The target is the minor capsid protein from Enterococcus, and the binder is an antibody Fv with a heavy chain (H:) and a light chain (L:), each numbered sequentially.

Target sequence: MLIQKPPKETLIEEFDYREFLGEGDYNKPRYGESIKVKSVRIDRTPKYTFGSQGKQILFNATVFCYVGLTTPLPEFKEQDMLIFDGREHTVVSAAVFKEPYVDQIYSYEIGVI

Starting binder: VH: EVQLQQSGPVLVKPGASVKISCKASGYTFTGSTMHWVRQSNGKSLEWIGRIYFNNGVTSYKHNFKDKASLTVDKSSSTAYMELHSLTSEDSAVYYCARRPLRYWGQGTTLTVSS VL: QAVVTQESALTTSPGETVTLTCRSSTGAVTTGYQVNWVQEKPDHLFTGLIAGTSSRNPGVPARFSGSLIGDKAALTITGAQTEDEAIYFCALSYNGLYVFGGGTKLTVL

Here is the predicted structure of the unmutated complex.
Amino acid sequence: MLIQKPPKETLIEEFDYREFLGEGDYNKPRYGESIKVKSVRIDRTPKYTFGSQGKQILFNATVFCYVGLTTPLPEFKEQDMLIFDGREHTVVSAAVFKEPYVDQIYSYEIGVI
Amino acid sequence: EVQLQQSGPVLVKPGASVKISCKASGYTFTGSTMHWVRQSNGKSLEWIGRIYFNNGVTSYKHNFKDKASLTVDKSSSTAYMELHSLTSEDSAVYYCARRPLRYWGQGTTLTVSS
Amino acid sequence: QAVVTQESALTTSPGETVTLTCRSSTGAVTTGYQVNWVQEKPDHLFTGLIAGTSSRNPGVPARFSGSLIGDKAALTITGAQTEDEAIYFCALSYNGLYVFGGGTKLTVL
Repeated sequence: MLIQKPPKETLIEEFDYREFLGEGDYNKPRYGESIKVKSVRIDRTPKYTFGSQGKQILFNATVFCYVGLTTPLPEFKEQDMLIFDGREHTVVSAAVFKEPYVDQIYSYEIGVI
Repeated sequence: EVQLQQSGPVLVKPGASVKISCKASGYTFTGSTMHWVRQSNGKSLEWIGRIYFNNGVTSYKHNFKDKASLTVDKSSSTAYMELHSLTSEDSAVYYCARRPLRYWGQGTTLTVSS
Repeated sequence: QAVVTQESALTTSPGETVTLTCRSSTGAVTTGYQVNWVQEKPDHLFTGLIAGTSSRNPGVPARFSGSLIGDKAALTITGAQTEDEAIYFCALSYNGLYVFGGGTKLTVL
């Protein structure tokens, strides 16, 4: 049994994606070539956490991708780069969610700063 | 530099279970995946499955769902594959790989012999 | 079930351009797929060359490139060298599941 996904009409955004490939000389980050990821939702509501120094940004935005709707669909990881709203965003959380009764991936929730 | 170090070769009898390890180094392990692949008869490659380090979510090729069990230990940056109810058909070289297939371990030879 | 097909063998000469292909039984290999190219050298050594269809792995020589050509994925070696003699596998991702091709033995004479 598969859970219903959002209507494709609600997935109207896109971002450019560059995979973090490690650090080169002098700890300079290396990235793969840019690819365009289509049919996503971007929630620009900041999320906060509370630590010893008070309120701190956890995510500036959360990006939602859905298997079978979002295309292409890379394997997102921490330190990857998403480009939208004219700036670079760094992935700090890449959560994957499964279907409840089938061994299939349903969606990704990507926290960026 | 990404490095994947696998556990050594294993010789077991039919019906046994084995656990193969794959230790990753070279950069941050969290939020990443580990893929497992086997090569039988030195030719064909079969994708077995994948596991996400952040929450342990797995996906398996259908024919490996009851053969393989993938786990991770985030604190040691190590992924594990346990293989169950082994038969001679499971004799192969088993590889771990990342991103998804950019970086490969050296392989672990499994021999199942009566 | 998808079958991924590659040329079984190809022969080239040093300095020549050679293209290896990767075809899916389910239809055209479009930009919605993730395509990986992997090299197996005689010492049982696997090295990833290309991921994400065209993204070259760090340290992989620039003569290797990945693309889509017609309905197939392609690995092109521009100016082949003798050390490029190896077996080359493609892997296609379908809905997060991967299928390998049978591999292409490239001989450089």

Everything below is computed: a structure prediction model supplies the poses, and its interface score, not a lab assay, decides how each mutant fares.

## H:Y27N + H:N55R

What is modeled in this case is H:Y27N + H:N55R, and the pair appears to leave binding to the target about unchanged. The starting design stays the parent. H:Y27, in CDR-H1, has no steady target contact before or after the swap. H:N55, in CDR-H2, only grazes the target's V96, and arginine there finds no lasting partner, although the pose changes. With so little contact at either position to begin with, a flat result is plausible.

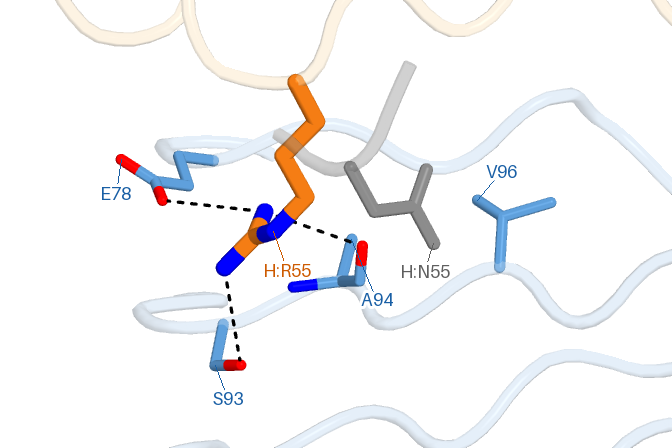
Close-up of H:N55R, with the old side chain in gray, the new one in orange, and target residues E78, S93, A94 and V96 in blue. In every panel, a dashed line is a polar contact in that particular model; the text follows the consensus of the predictions, so the two can differ.

## H:Y52L + L:S55T

The thing to know about H:Y52L + L:S55T is that the pair is predicted to weaken the interaction with the target greatly. The parent stays. In the parent, H:Y52 in CDR-H2 lies against the target's V96, I105 and Y108 and hydrogen-bonds Y108. L:S55, in CDR-L2, lightly touches the target's G32 and E33. The mutant has no reliable predicted pose, so its new contacts can't be read. Leucine is greasy but has neither an aromatic ring nor a hydroxyl, which may be part of the loss, though the swaps weren't separated.

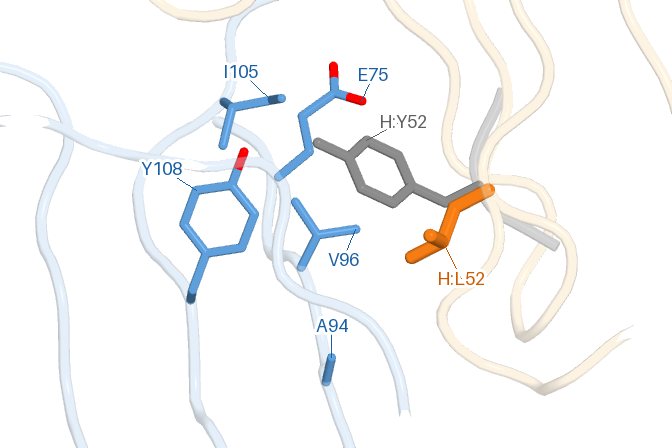
Close-up of H:Y52L, the mutant laid onto the earlier design's pose, with target residues E75, A94, V96, I105 and Y108.

## H:Y52R + L:S54T

Carrying H:Y52R + L:S54T, the binder is predicted to attach to the target much less firmly. The parent is unchanged. The same tyrosine is replaced, this time by a charged side chain, while L:S54 in CDR-L2 has only a glancing contact with the target's E33. Again the model finds no dependable pose. Arginine is a poor chemical match for the target's V96 and I105, which may contribute, but the pair can't assign the blame.

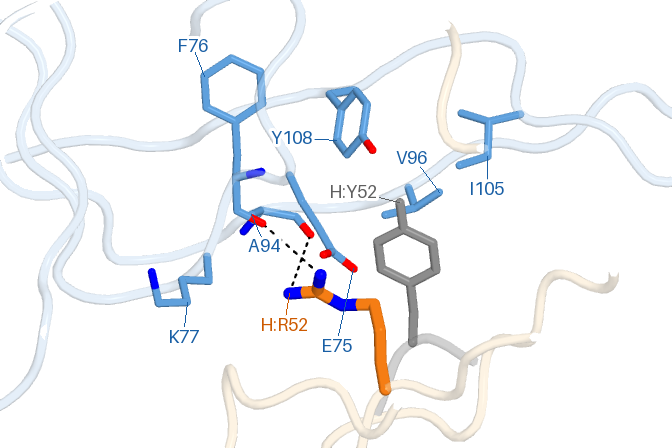
Close-up of H:Y52R, with target residues E75, F76, K77, A94, V96, I105 and Y108.

## H:T30F

With the parent as the baseline, H:T30F is predicted to lower affinity for the target by a large margin. The parent stays. H:T30, in CDR-H1, hydrogen-bonds the target's E78. Phenylalanine's side chain can't make that bond, and it sets a greasy ring near an acidic residue. That mismatch may matter, but with no trustworthy pose for the mutant, the size of the drop remains unexplained.

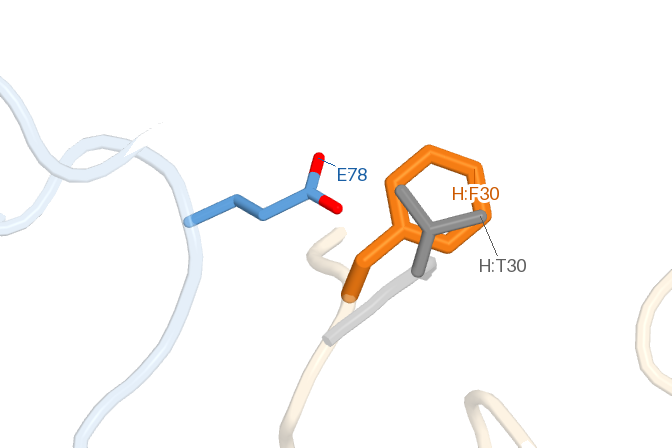
Close-up of H:T30F, with target residue E78.

## L:R56L + L:N95V

With L:R56L + L:N95V, the binder appears, in the model, to bind the target much less tightly. The parent holds. L:R56, in CDR-L2, has no steady target contact, while L:N95, in CDR-L3, rests against the target's V67. Valine should tolerate a greasy neighbor, so the parent's contacts don't explain the result, and the mutant's pose is too uncertain to help.

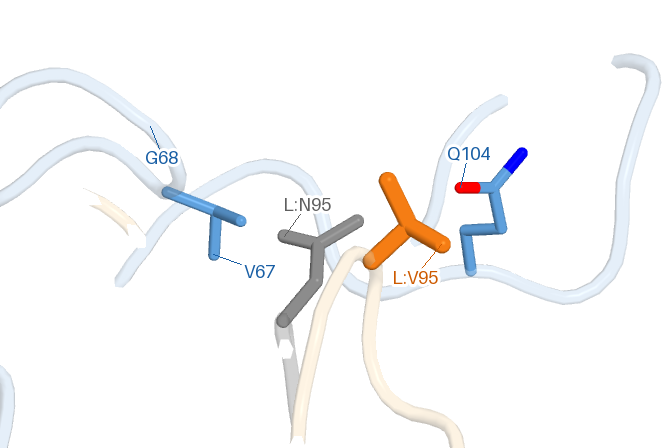
Close-up of L:N95V, with target residues V67, G68 and Q104.

## L:Q34F

What is modeled in this case is L:Q34F, and it appears to leave binding to the target about unaffected. The parent stays. L:Q34, in CDR-L1, skims the target's P72, L73 and P74. Phenylalanine settles more fully against I35, L73 and P74, a sensible match of greasy surfaces. Meanwhile, H:T30 loses its hydrogen bond to the target's E78, which may offset the gain.

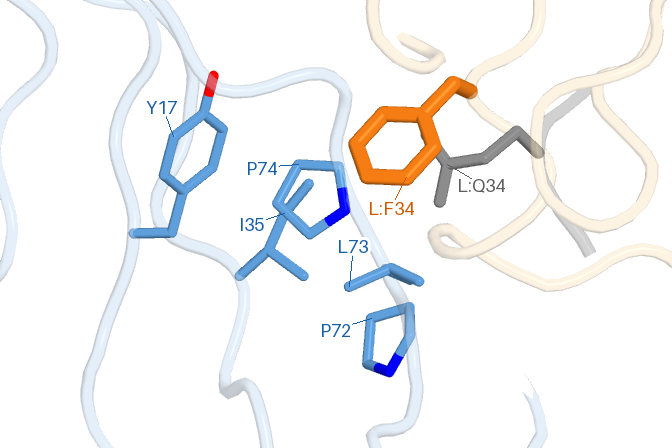
Close-up of L:Q34F, with target residues Y17, I35, P72, L73 and P74.

## H:P100N + L:S55R

The thing to know about H:P100N + L:S55R is that the pair is predicted to weaken the interaction with the target greatly. The parent is kept. H:P100, in CDR-H3, brushes the target's E75, and L:S55 sits lightly beside G32 and E33. An arginine near E33 looks reasonable on charge alone, yet the mutant has no reliable pose. The contacts don't explain the failure or say which swap drives it.

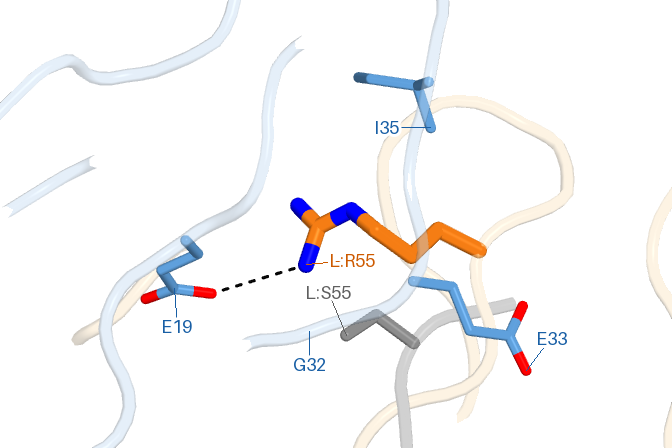
Close-up of L:S55R, with target residues E19, G32, E33 and I35.

## H:R102Y + L:T31V

Carrying H:R102Y + L:T31V, the binder is predicted to attach to the target much less firmly. The parent stays. H:R102, in CDR-H3, forms a salt bridge with the target's E19 and lies against L21; L:T31, in CDR-L1, just reaches P72. Tyrosine has no positive charge to offer E19, a plausible contributor to the loss. The pose is unreliable, however, and the swaps were made together.

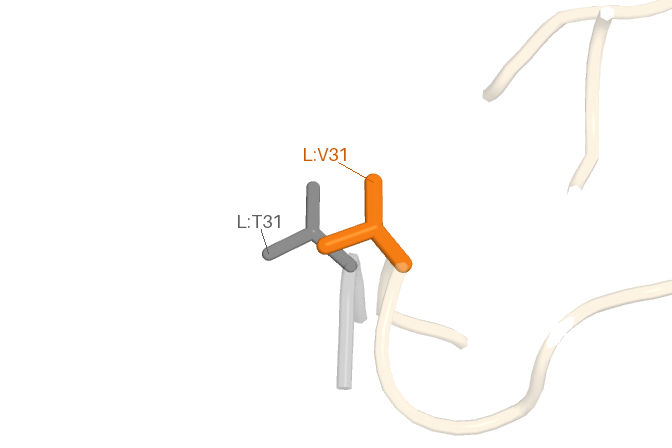
Close-up of L:T31V, the mutant laid onto the earlier design's pose, with no target residue close enough to be drawn.

## L:G96L

With the parent as the baseline, L:G96L is predicted to raise affinity for the target by a large margin. This mutant becomes the new parent. Glycine at this CDR-L3 position has no side chain and no steady contact. Leucine reaches the target's L73, I105 and Y108, and nearby H:S59 also comes to rest against I105. Filling a greasy patch with a greasy side chain is the likely reason, and here a single swap accounts for the change.

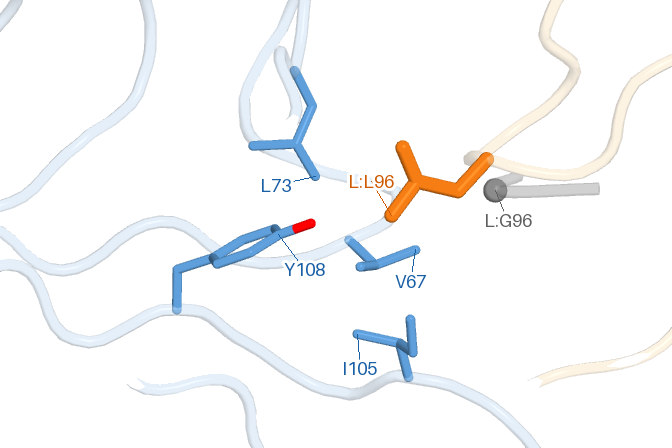
Close-up of L:G96L, with target residues V67, L73, I105 and Y108.

## H:Y52R + L:P58D

With H:Y52R + L:P58D, the binder appears, in the model, to bind the target less tightly. The L:G96L parent stays. This time H:R52 has a visible role: a salt bridge with the target's E75 and a hydrogen bond to the backbone of F76. It still gives up the tyrosine's contacts with V96, I105 and Y108. In CDR-L2, L:P58 leaves L21 and R30, and its aspartate replacement lands near the target's D25, where like charges should repel. Either change could contribute to the loss.

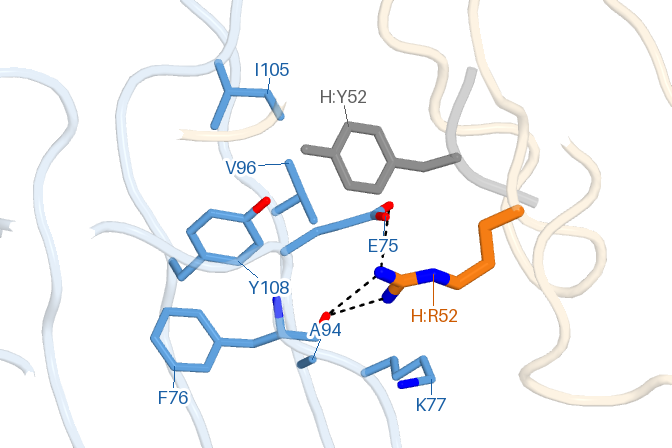
Close-up of H:Y52R, with target residues E75, F76, K77, A94, V96, I105 and Y108.

## H:G31K + H:V57I

What is modeled in this case is H:G31K + H:V57I, and the pair appears to leave binding to the target about unaffected. The parent stays. H:K31, in CDR-H1, still only skims the target, now at K77, E78 and Q79. H:I57, in CDR-H2, keeps V96 but gives up K98. As the pose shifts, H:R102 loses its salt bridge with E19 while H:R99 gains a hydrogen bond to the backbone of E75, so gains and losses may cancel.

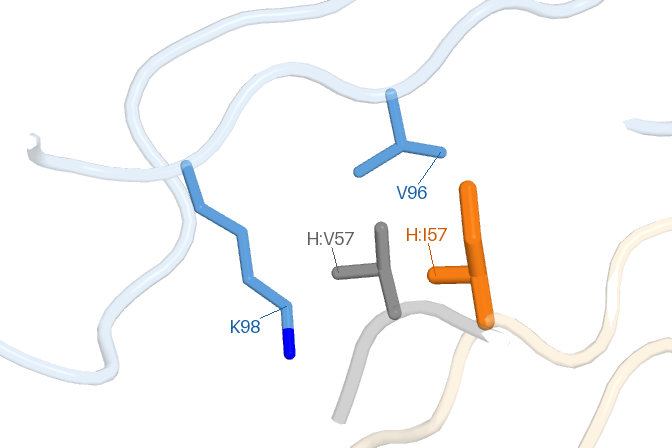
Close-up of H:V57I, with target residues V96 and K98.

## L:S55T

The thing to know about L:S55T is that it is predicted to leave the interaction with the target about as it was. The parent is unchanged. Threonine, slightly larger than serine, rests against the target's L21 and hydrogen-bonds the backbone of Y31. But the pose shifts, and H:Y52 loses its contact with Y108 while H:R102 loses its salt bridge with E19. Local gains may be paid for elsewhere.

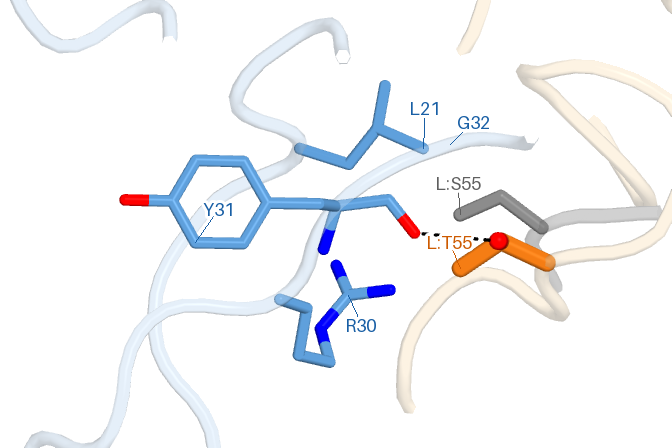
Close-up of L:S55T, the old binder laid onto the new pose, with target residues L21, R30, Y31 and G32.

## H:S32Y + L:G32D

Carrying H:S32Y + L:G32D, the binder is predicted to attach to the target more firmly. This mutant becomes the parent, keeping L:G96L. The contacts don't explain why: H:Y32, in CDR-H1, makes no steady contact in this pose, and L:D32, in CDR-L1, only brushes the target's P72. L:Q34 even loses a hydrogen bond to the backbone of L73. The gain belongs to the pair.

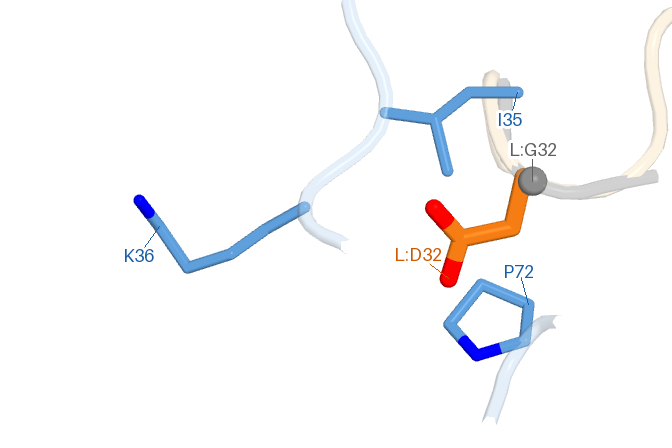
Close-up of L:G32D, the old binder laid onto the new pose, with target residues I35, K36 and P72.

## L:Q34L + L:N57T

With the parent as the baseline, L:Q34L + L:N57T is predicted to raise affinity for the target. It becomes the new parent, on top of the earlier gains. L:L34 lies against the target's I35, P72 and P74, where glutamine had only light contact. Leucine suits that greasy surface, a likely contributor. L:T57, in CDR-L2, touches nothing steadily, but the swaps weren't tested apart.

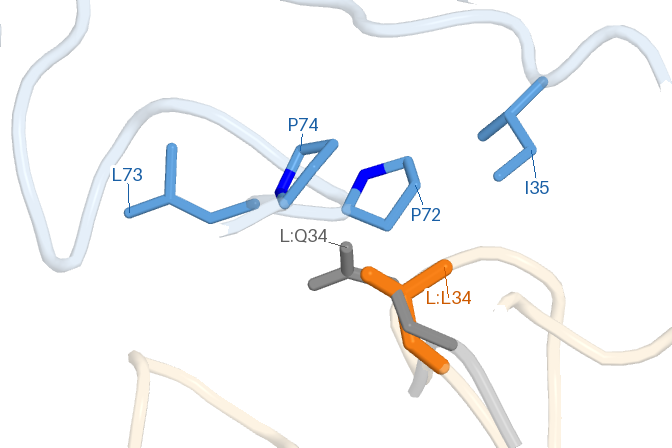
Close-up of L:Q34L, the old binder laid onto the new pose, with target residues I35, P72, L73 and P74.

## H:G31Q + L:R56Y

With H:G31Q + L:R56Y, the binder appears, in the model, to bind the target less tightly. The parent stays. H:Q31 gains contact with the target's E78 and a hydrogen bond to Q79, while L:Y56 grazes L21 just as arginine did. Elsewhere, L:Y98 loses its hydrogen bond to E75, which may outweigh the new contacts. The pair leaves the cause open.

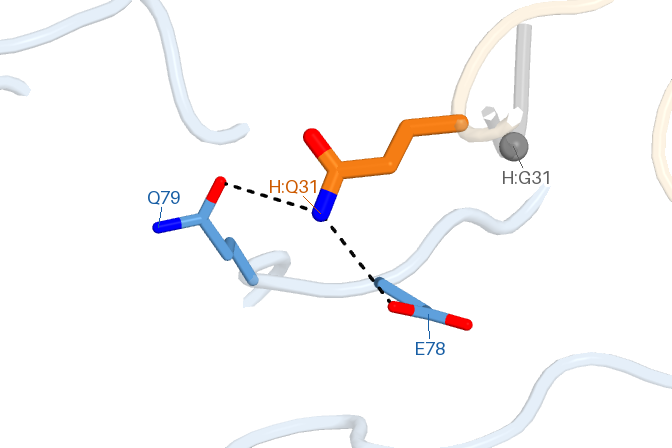
Close-up of H:G31Q, with target residues E78 and Q79.

## H:H35P + L:S54R

What is modeled in this case is H:H35P + L:S54R, and the pair appears to leave binding to the target about unaffected. The parent stays. Proline at H:35, in CDR-H1, loses histidine's hydrogen bond to the target's E75. L:R54 gains a salt bridge with E33 and a hydrogen bond to the backbone of S34. The new charge pairing may compensate for the lost bond.

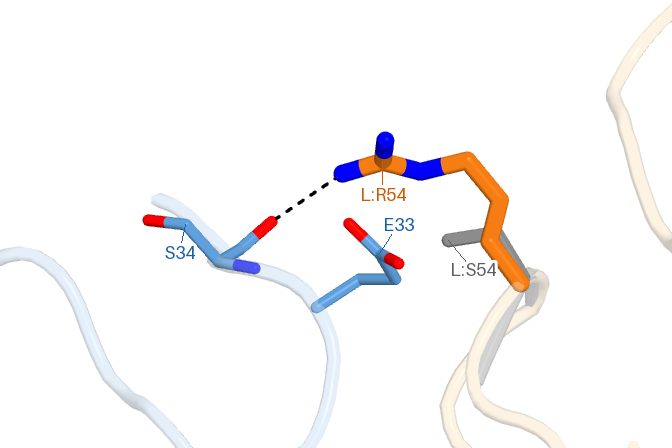
Close-up of L:S54R, with target residues E33 and S34.

## H:R50E + L:G52V

The thing to know about H:R50E + L:G52V is that the pair is predicted to leave the interaction with the target about as it was. The parent stays. H:R50, in CDR-H2, has a salt bridge with the target's E75; glutamate puts two negative charges close together instead. L:V52, in CDR-L2, gains greasy contact with I35, and H:T33 picks up a hydrogen bond to E75. These gains may offset the charge clash.

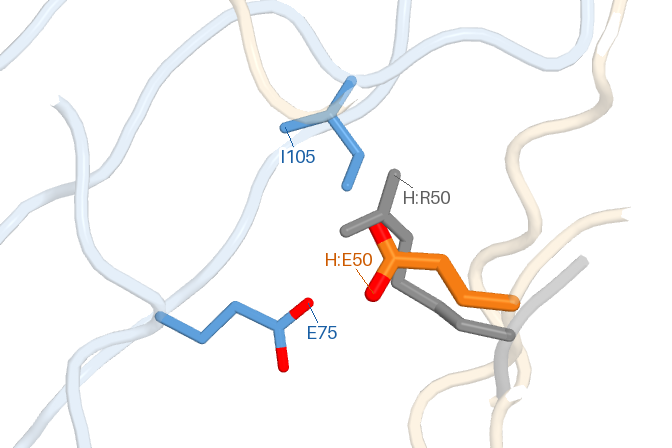
Close-up of H:R50E, with target residues E75 and I105.

## H:T58D + L:L96M

Carrying H:T58D + L:L96M, the binder is predicted to attach to the target with about equal firmness. The parent stays. H:D58, in CDR-H2, keeps its backbone hydrogen bond to the target's K98 and adds a salt bridge there, but sits near the like-charged D103. L:M96 holds leucine's contacts with L73, I105 and Y108 and adds V67. One greasy side chain replacing another fits a small change.

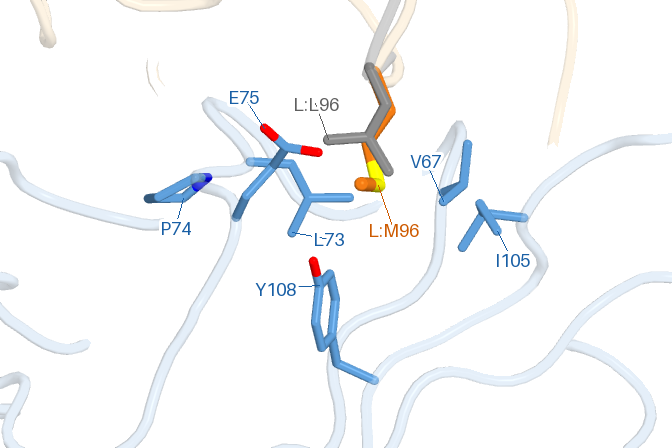
Close-up of L:L96M, with target residues V67, L73, P74, E75, I105 and Y108.

## What this target wants from a binder

The best design overall is the L:Q34L + L:N57T mutant, which also carries L:G96L, H:S32Y and L:G32D. It is predicted to bind far better than the start.

Final binder: VH: EVQLQQSGPVLVKPGASVKISCKASGYTFTGYTMHWVRQSNGKSLEWIGRIYFNNGVTSYKHNFKDKASLTVDKSSSTAYMELHSLTSEDSAVYYCARRPLRYWGQGTTLTVSS VL: QAVVTQESALTTSPGETVTLTCRSSTGAVTTDYLVNWVQEKPDHLFTGLIAGTSSRTPGVPARFSGSLIGDKAALTITGAQTEDEAIYFCALSYNLLYVFGGGTKLTVL

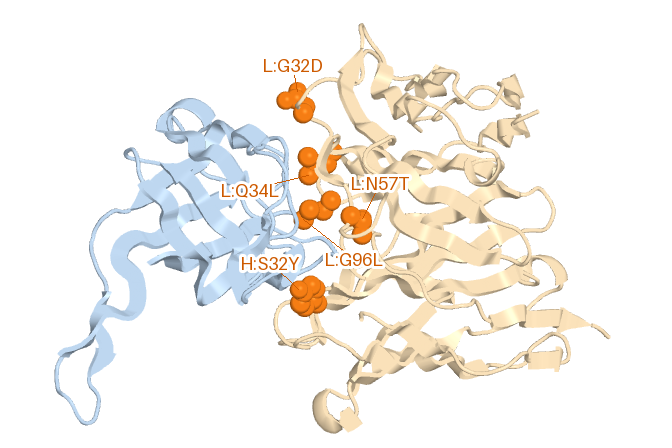
The whole final complex, with the target in pale blue, the binder in pale orange, and the side chains that differ from the start as orange spheres.

The predictions favor a greasy side chain at L:96, facing the target's L73, I105 and Y108. This is the clearest lesson: leucine helps greatly on its own, and methionine holds level in a pair. L:34 also faces a greasy patch, and leucine is part of a winning pair there, but phenylalanine alone changes little, so shape or context may matter too.

At H:52, the predictions favor keeping tyrosine beside V96. Leucine and arginine both sit in losing pairs, even when arginine finds E75. H:T30 is also best kept, since phenylalanine alone costs a great deal.

The target's acidic E19 and E75 suit positive or hydrogen-bonding side chains. H:R102 meets E19, while H:R50, H:H35 and L:Y98 meet E75. No single one of these contacts is proven essential: some mutants lose one and hold level. Keeping H:R102 is still the cautious choice, as its tyrosine swap belongs to a failing pair. Near E33, L:S54R is tolerated in its pair, but L:S55R appears in a failing one.

In the final model, H:Y32 rests on K77 and L:D32 hydrogen-bonds T71, though their separate value is untested. What to avoid is acid near the target's D25, as in the losing pair with L:P58D, and any assumption that an added contact means better binding: H:G31Q gains contacts in a pair that still loses.